Designing a minibinder against an HTH araC/xylS-type domain-containing protein

This site posed the problem of covering a largely nonpolar surface without stranding the polar groups scattered across it. On the target, an HTH araC/xylS-type domain-containing protein from Nostocales, aliphatic side chains, prolines and aromatic rings lay among hydroxyls, amides and carboxylates. Burying hydrocarbon is generally favorable, but a polar group taken out of water needs a new partner.

Target sequence: MDDWTWQSFVTEQIGEILALAPYLMHPPQKENIAQKIEQCILLFSRGSAKAFADLMYLSPSVPLDWRHGRALPVLNLLLRVCYRLSIPLLDFLTGNITIKQLQPLKDLPICQQYRKTNRPFDISQVQKLLETALLAEPPLSVRQVAKNIKYDITDLYRHFPDLCHKITARYKLYKKSNSI

Starting binder, 73 residues in three helices: PRESLKAYVVLAKQLLREMPDLPEGDKRYLIANIEIAEDDDLTDEEIEERVDREYREFRRWLREENRKHGLNQ

Predicted complex (target, then binder):
Amino acid sequence: MDDWTWQSFVTEQIGEILALAPYLMHPPQKENIAQKIEQCILLFSRGSAKAFADLMYLSPSVPLDWRHGRALPVLNLLLRVCYRLSIPLLDFLTGNITIKQLQPLKDLPICQQYRKTNRPFDISQVQKLLETALLAEPPLSVRQVAKNIKYDITDLYRHFPDLCHKITARYKLYKKSNSI
Amino acid sequence: PRESLKAYVVLAKQLLREMPDLPEGDKRYLIANIEIAEDDDLTDEEIEERVDREYREFRRWLREENRKHGLNQ
């Protein structure tokens, strides 16, 4: 039920646009999208980008980037905005939004929020990976280890400064004995 | 009609990439419009007729799927 409701909405939005596309005068314009995002922030969040991000289950920087034109919403996120606010995607793309009355917000699917790129930081897992890296042959730098295990090197130093220093010390000794 | 349709099928291509789990009827409709936009042999009138026909078939399919899922459309 929930998945079909979302899929049906997406389907209807794109279907309407494609049905009208041969008759439309202009391609979608970036300026219209940013302007309409700003109007939505003003109307639904009283101008607060942070409140708008909370409303959409987004990081606070995302609506700021949209309103300042530093980034455009990806289609999936734009469709989530349209669904949450009950605004047709066509109105965003053609600039025809007229919102005189706030409507009740529709519930957003939480599973799409969890499908976004957050990799949980498991302290025990990462510690085990770093301890394994101390045994690697040949010795690796912390930068190389971070790349191999796909974690940010700054996060590794913040959480495991002693392990990272041990890895670095071992690597420096290896590098010194192998150079000149 | 062709240039406008070409501009908007970019959204259809993007949706196919971003939502690979769309139902087959959705994918068929999106692909049909992409193929119409890229067929250089169609006249403007043929483009409009084909797009309208595909939308009617798509709406029929969607109405049946909504009925199967207990949605009244």
């Amino acid at each position: 039920m929930d998945d079909w409701t979302w899929q049906s909405f997406v389907t209807e939005q794109i279907g309407e646009i494609l049905a009208l596309a041969p008759y439309l005068m202009h391609p979608p314009q970036k300026e219209n999208i940013a302007q309409k995002i700003e109007q939505c922030i003003l109307l639904f969040s009283r101008g607060s980008a942070k409140a708008f991000a909370d409303l959409m289950y987004l990081s606070p920087s995302v609506p700021l980037d949209w309103r300042h034109g530093r980034a455009l919403p990806v289609l999936n996120l734009l469709l989530r905005v349209c669904y949450r606010l009950s605004i047709p995607l066509l109105d965003f793309l053609t600039g025809n939004i007229t919102i005189k009355q706030l409507q009740p917000l529709k519930d957003l699917p939480i599973c799409q929020q969890y499908r976004k790129t957050n990799r949980p930081f498991d302290i025990s897992q990462v510690q085990k990976l770093l301890e394994t890296a101390l045994l690697a042959e040949p010795p690796l730098s912390v930068r190389q280890v971070a790349k191999n295990i796909k974690y940010d090197i700054t996060d590794l130093y913040r959480h495991f400064p002693d392990l990272c220093h041990k890895i670095t010390a071992r690597y420096k000794l290896y590098k010194k004995s192998n150079s000149i | 009609p062709r240039e406008s349709l070409k501009a908007y099928v970019v959204l259809a291509k993007q949706l196919l990439r971003e939502m690979p789990d769309l139902p087959e009827g959705d994918k068929r409709y999106l692909i049909a419009n992409i193929e119409i936009a890229e067929d250089d042999d169609l006249t403007d009138e043929e483009i409009e007729e084909r797009v309208d026909r595909e939308y009617r078939e798509f709406r029929r399919w969607l109405r049946e799927e909504n009925r199967k899922h207990g949605l009244n459309q």

Nothing here was measured, and every structure and outcome is a computed prediction. Each variant was built from the best design so far, called the incumbent, and compared with it. Swaps always refer to the binder, and the target's residues are identified as such.

1. D26T/D52G. In helix 2, D26 lay against target T11 and hydrogen-bonded to it, while D52 in helix 3 hydrogen-bonded to target Y23. The variant was predicted to gain affinity and became the incumbent. T26 preserved both interactions with target T11, G52 had no lasting contact, and binder E18 gained contacts with target V74 and L75. Threonine may have supplied the hydrogen bond without the cost of partly burying a charge, but neither swap was tested alone.

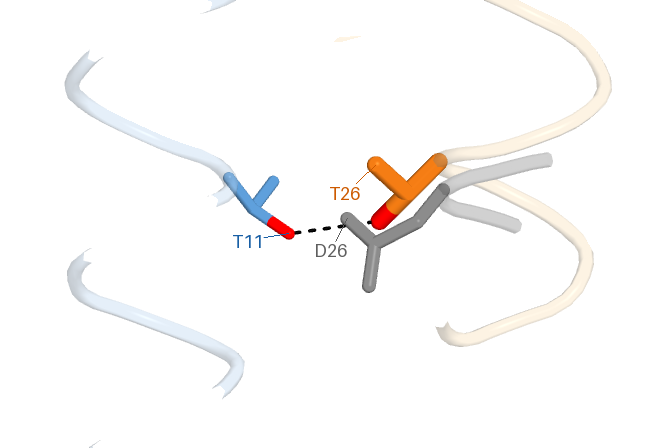
D26T beside target T11, with the old side chain in gray, the new one in orange and the target's residues in blue. The close-ups each come from a single predicted structure, whose polar contacts are dashed; a bond that most other predictions lack is treated as absent in the text.

2. L5K/N66L. L5 in helix 1 only grazed target L18, A21 and P22, whereas N66 in helix 3 hydrogen-bonded to target W4 and S8. Predicted binding went down, and the incumbent stayed. K5 reached the backbone of target L18 and rested on target P22, but L66 merely brushed its neighbors. Leucine's side chain cannot form hydrogen bonds, which offered a likely explanation, although the lysine may also have carried a cost.

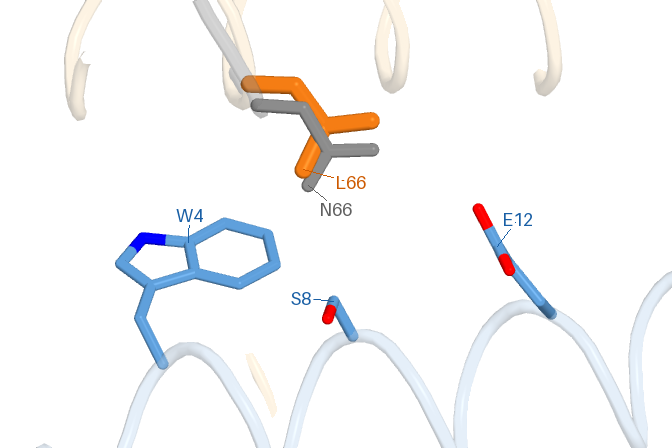
N66L with target W4, S8 and E12.

3. L11I/E48P. L11 in helix 1 touched target L75, and E48 in helix 3 leaned on target Y23. The computed verdict was about the same affinity, so neither swap was kept. I11 added target L93, and P48 still met target Y23. Both replacements apparently supplied enough nonpolar surface to do the old jobs.

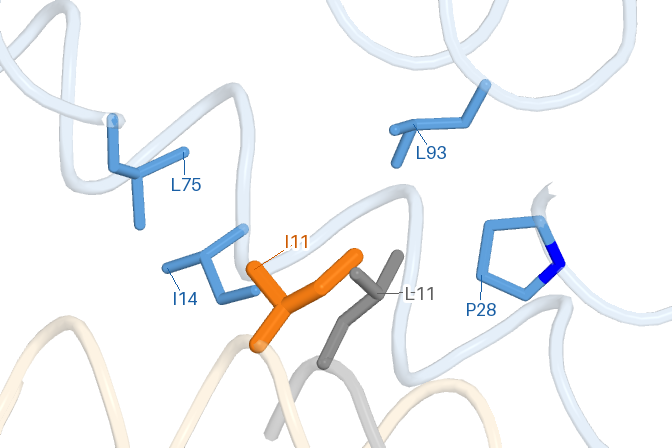
L11I among target I14, P28, L75 and L93.

4. R59I/N66L. Both positions lay in helix 3, where R59 skimmed target E12 and N66 hydrogen-bonded to target W4 and S8. The variant was expected to lose affinity and was dropped. I59 found no regular partner, L66 lost the hydrogen bonds, and binder L62 came away from target W4 and E12. A second decline involving N66L strengthened the inference that the amide mattered, without isolating it.

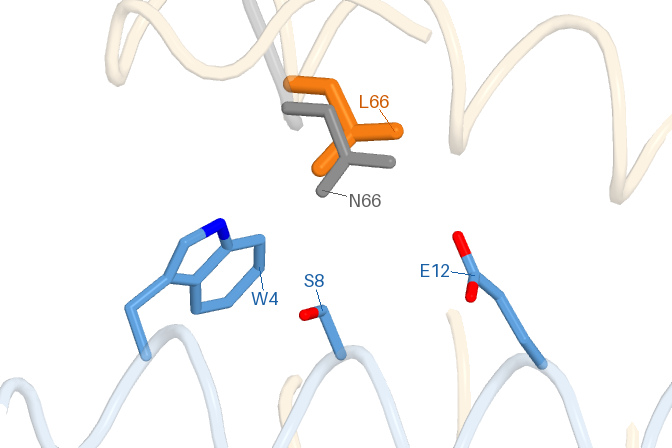
N66L near target W4, S8 and E12.

5. L15W/L62I. L15 in helix 1 nestled against target V10, I14 and L75, and L62 in helix 3 against target W4, T11 and E12. Modelled binding stayed roughly level, and the incumbent remained. W15 now met target I14 and L89, while I62 held only target T11. Nearby contacts shifted too, with binder M19 exchanging target W6 for L79. The bulky indole seemed to redistribute the packing without a net benefit.

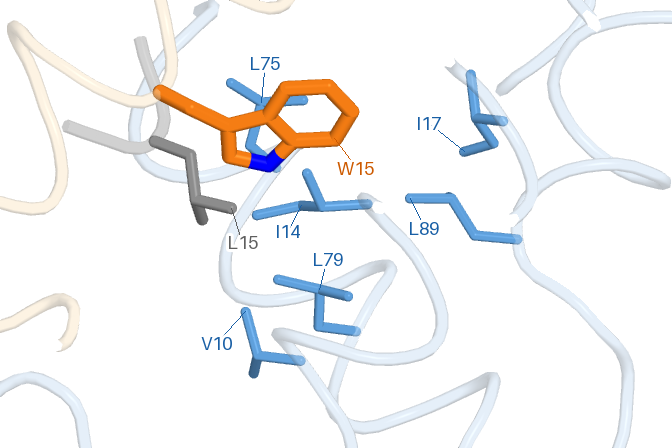
L15W with target V10, I14, I17, L75, L79 and L89.

6. L5S/L62Y. L5 had glancing contact with target L18, A21 and P22, and L62 sat against target W4, T11 and E12. The prediction was essentially unchanged binding, and the pair was set aside. S5 remained peripheral. Y62 kept the leucine's partners and added a hydrogen bond to the backbone of target S8, but binder N66 lost its own bond to that serine. One polar contact may simply have replaced another.

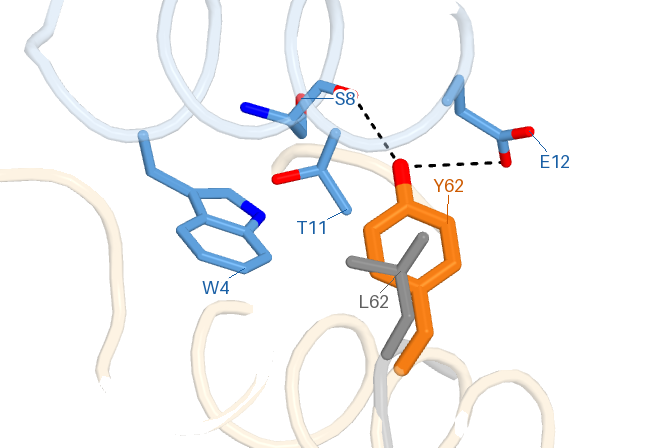
L62Y beside target W4, S8, T11 and E12.

7. Y29R/L62H. Y29 in helix 2 covered target G15 and L18 and hydrogen-bonded to the glycine's backbone, while L62 contacted target W4, T11 and E12. The variant was predicted to lose affinity and was discarded. R29 made no persistent contact, whereas H62 left target W4 but hydrogen-bonded to target S8. Since position 62 had tolerated other side chains, losing the tyrosine was the likelier cause. Glycine leaves an open patch on a helix that a flat ring can cover well.

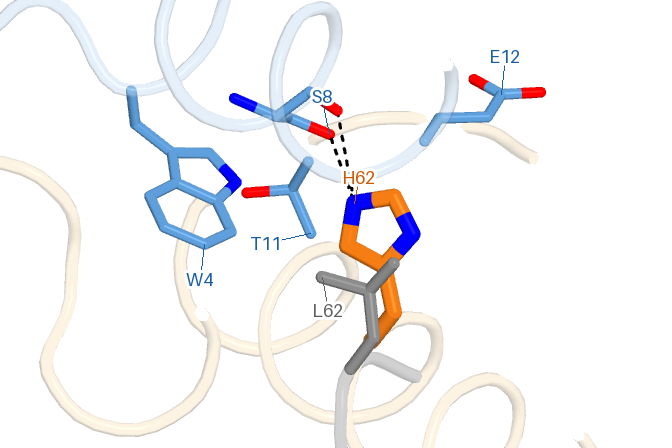
L62H with target W4, S8, T11 and E12.

8. L5M/E48L. L5 lay at the fringe of target L18, A21 and P22, and E48 rested on target Y23. Computed binding hardly moved, so the incumbent stood. M5 stayed marginal, while L48 touched both target P22 and Y23. Extra hydrocarbon at this end of the site appeared to be worth little.

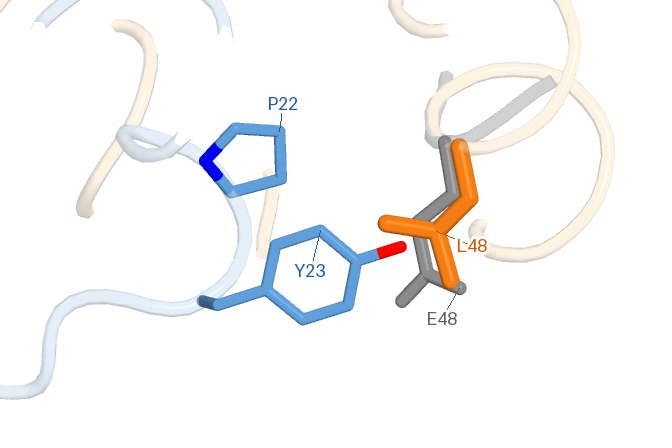
E48L next to target P22 and Y23.

9. P1M/F58L. P1, at the binder's N terminus, touched target P22, and F58 in helix 3 lay over target T11 and G15. The predicted call was improved binding, and this variant became the incumbent, carrying D26T/D52G with it. M1 spanned target P22 and Y23, while L58 kept only target T11. Along helix 3, E48 gained a hydrogen bond to target Y23, Y55 reached target E16 and W61 reached target W4, although N66 let go of target S8. The smaller leucine may have let the helix settle more favorably, but the methionine could also have contributed.

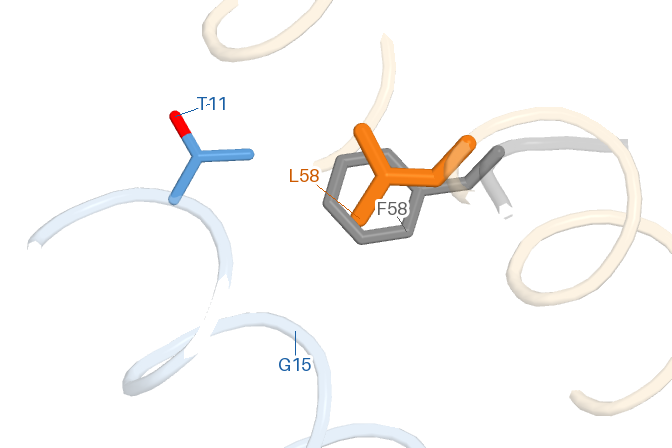
F58L with target T11 and G15.

10. A7M/P23E. A7 in helix 1 touched target P27, and P23, in the loop after that helix, touched target W4 and Q7. The variant was expected to keep about the incumbent's affinity and was not adopted. M7 found no additional partner. E23 retained the packing and made a backbone hydrogen bond to target Q7, but brought its negative charge close to target D3. These effects may have offset each other.

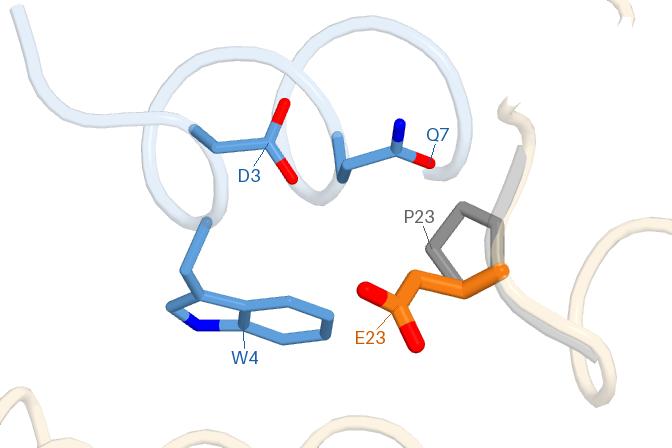
P23E near target D3, W4 and Q7, with the old binder laid onto the new pose.

11. D21E/L30R. Loop residue D21 scarcely reached target Q7, while L30 in helix 2 pressed against target I14. Predicted binding fell sharply, and the incumbent was retained. E21 remained marginal, R30 had no stable contact, and the binder's N-terminal end lost contacts with target A21, P22 and Y23. Because D21E was conservative, the likelier cause was a large charged group placed beside nonpolar target I14.

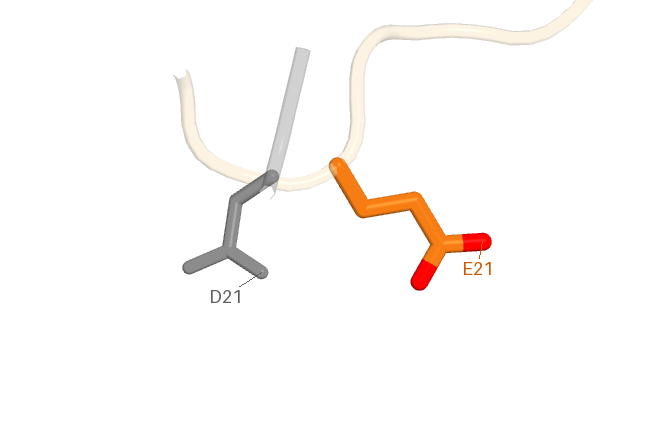
D21E, with no target residue near enough to be drawn.

12. A7H/E48M. A7 met target P27, and E48 both touched and hydrogen-bonded to target Y23. The computed verdict was little change in affinity, so neither swap went forward. H7 and M48 kept the same packing partners, but the hydrogen bond disappeared. That bond was probably worth little, as is common when water can compete for the same groups.

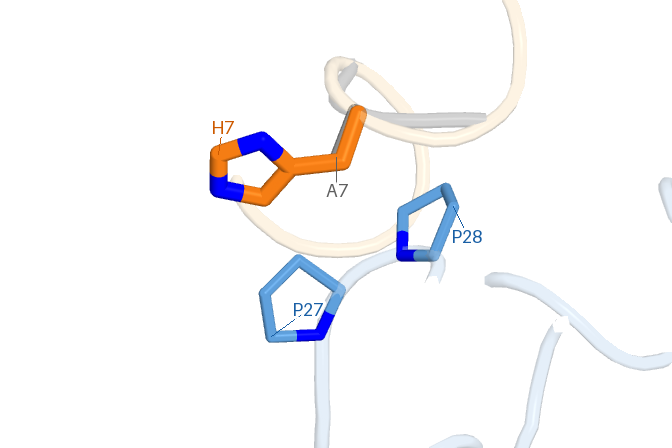
A7H beside target P27 and P28, with the old binder laid onto the new pose.

13. Y8L/Y55M. Y8 in helix 1 sat among target I17, A21, L24, P27 and P28 and hydrogen-bonded to the backbone of target H26. Y55 in helix 3 covered target G15, E16 and A19. The variant was predicted to lose affinity and was rejected. L8 gave up the hydrogen bond and target P27, M55 gave up target E16, and binder S4 lost its bond to the backbone of target A21. The tyrosines probably offered reach and shape that their replacements lacked, though their shares could not be separated.

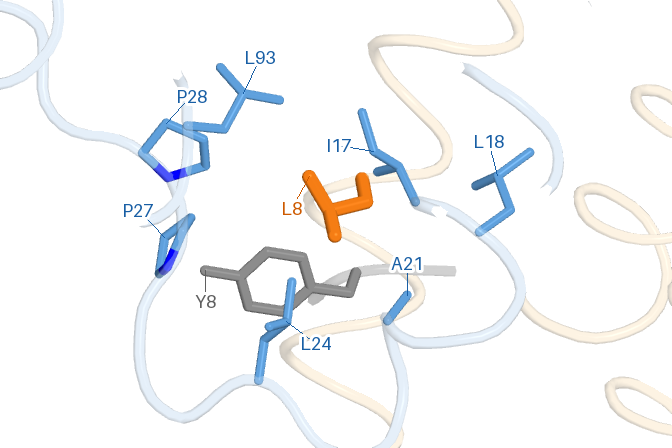
Y8L among target I17, L18, A21, L24, P27, P28 and L93.

14. L11E/L30K. In this incumbent, L11 lightly bordered target I14, I17, P28, L75 and L93, and L30 rested on target I14. Modelled binding dropped steeply, and the swaps were discarded. The binder could not be placed reliably, so no new contacts could explain the result. Both charges were introduced beside nonpolar surface, where shedding their water would plausibly have been costly.

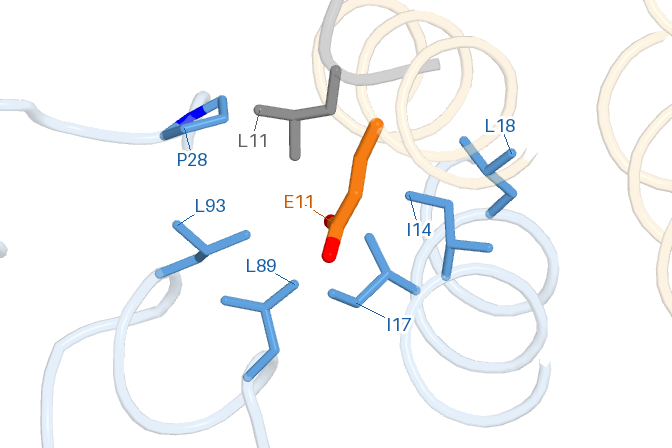
L11E near target I14, I17, L18, P28, L89 and L93, with the variant laid onto the earlier design's pose.

15. M1P/L30A. M1 contacted target P22 and Y23, and L30 contacted target I14. The prediction was roughly unchanged affinity, and the incumbent stayed. P1 kept only target P22, and A30 made no sustained contact. The leucine's packing thus seemed dispensable, suggesting that any harm from arginine or lysine here came from their charge or length. Tolerance of the restored proline also hinted that F58L had mattered more than P1M, without proving it.

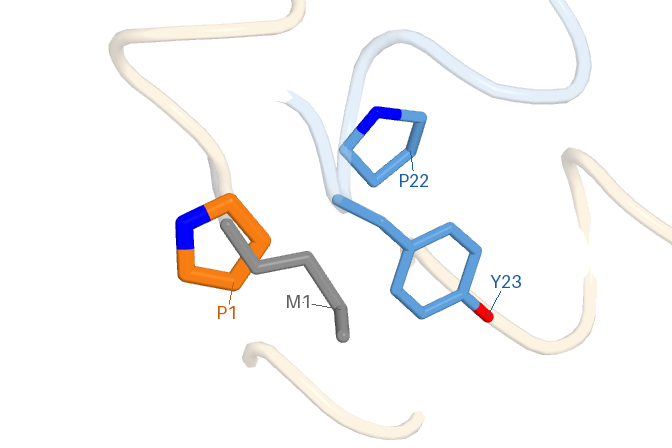
M1P with target P22 and Y23.

16. E18K/M19K. E18, at the end of helix 1, touched target L75 and hydrogen-bonded to the backbone of target L75 and N76. Loop residue M19 lay on target W6 and V10. The variant was expected to hold about the same affinity and was not kept. K18 had no consistent partner, K19 only brushed target W6 and N76, and binder N66 regained its bond to target S8. The contacts did not readily explain why these losses cost so little.

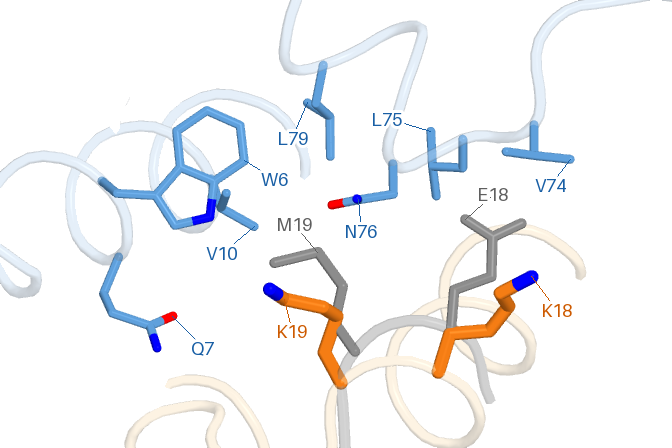
E18K/M19K with target W6, Q7, V10, V74, L75, N76 and L79.

The best design overall was variant 9, which carried P1M/D26T/D52G/F58L. It was predicted to bind far better than the starting design, and its interface was modelled with confidence.

Final sequence: MRESLKAYVVLAKQLLREMPDLPEGTKRYLIANIEIAEDDDLTDEEIEERVGREYRELRRWLREENRKHGLNQ

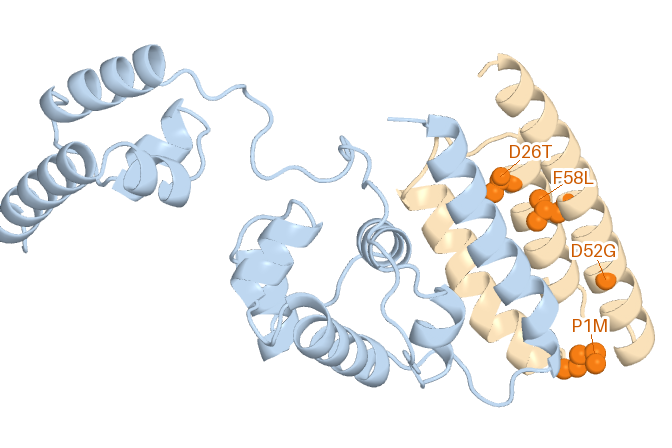
The whole final complex, with the target in pale blue, the binder in pale orange and the side chains that differ from the start as orange spheres.

The predictions favored a binder that laid tyrosines along the target's nonpolar surface: Y8 among target I17, A21, L24, P27 and P28, and Y29 and Y55 around target G15. Binder Y8 and Y29 also hydrogen-bonded to the target's backbone. The favored polar partners were an amide at position 66 for target W4 and a small, neutral hydroxyl side chain at 26 for target T11, with leucine at 58 packing against that same target threonine. All of these preferences were inferred from paired swaps.

Binder positions 7 and 48 accepted varied side chains, 15 and 62 accepted other large uncharged ones, and 18 and 19 tolerated lysine. Positions 11 and 30, near target I14 and L75, were best kept nonpolar, although alanine sufficed at 30. The predictions argued against giving up the interface tyrosines or putting leucine at 66, and most strongly against bringing charged side chains to the nonpolar patch around target I14.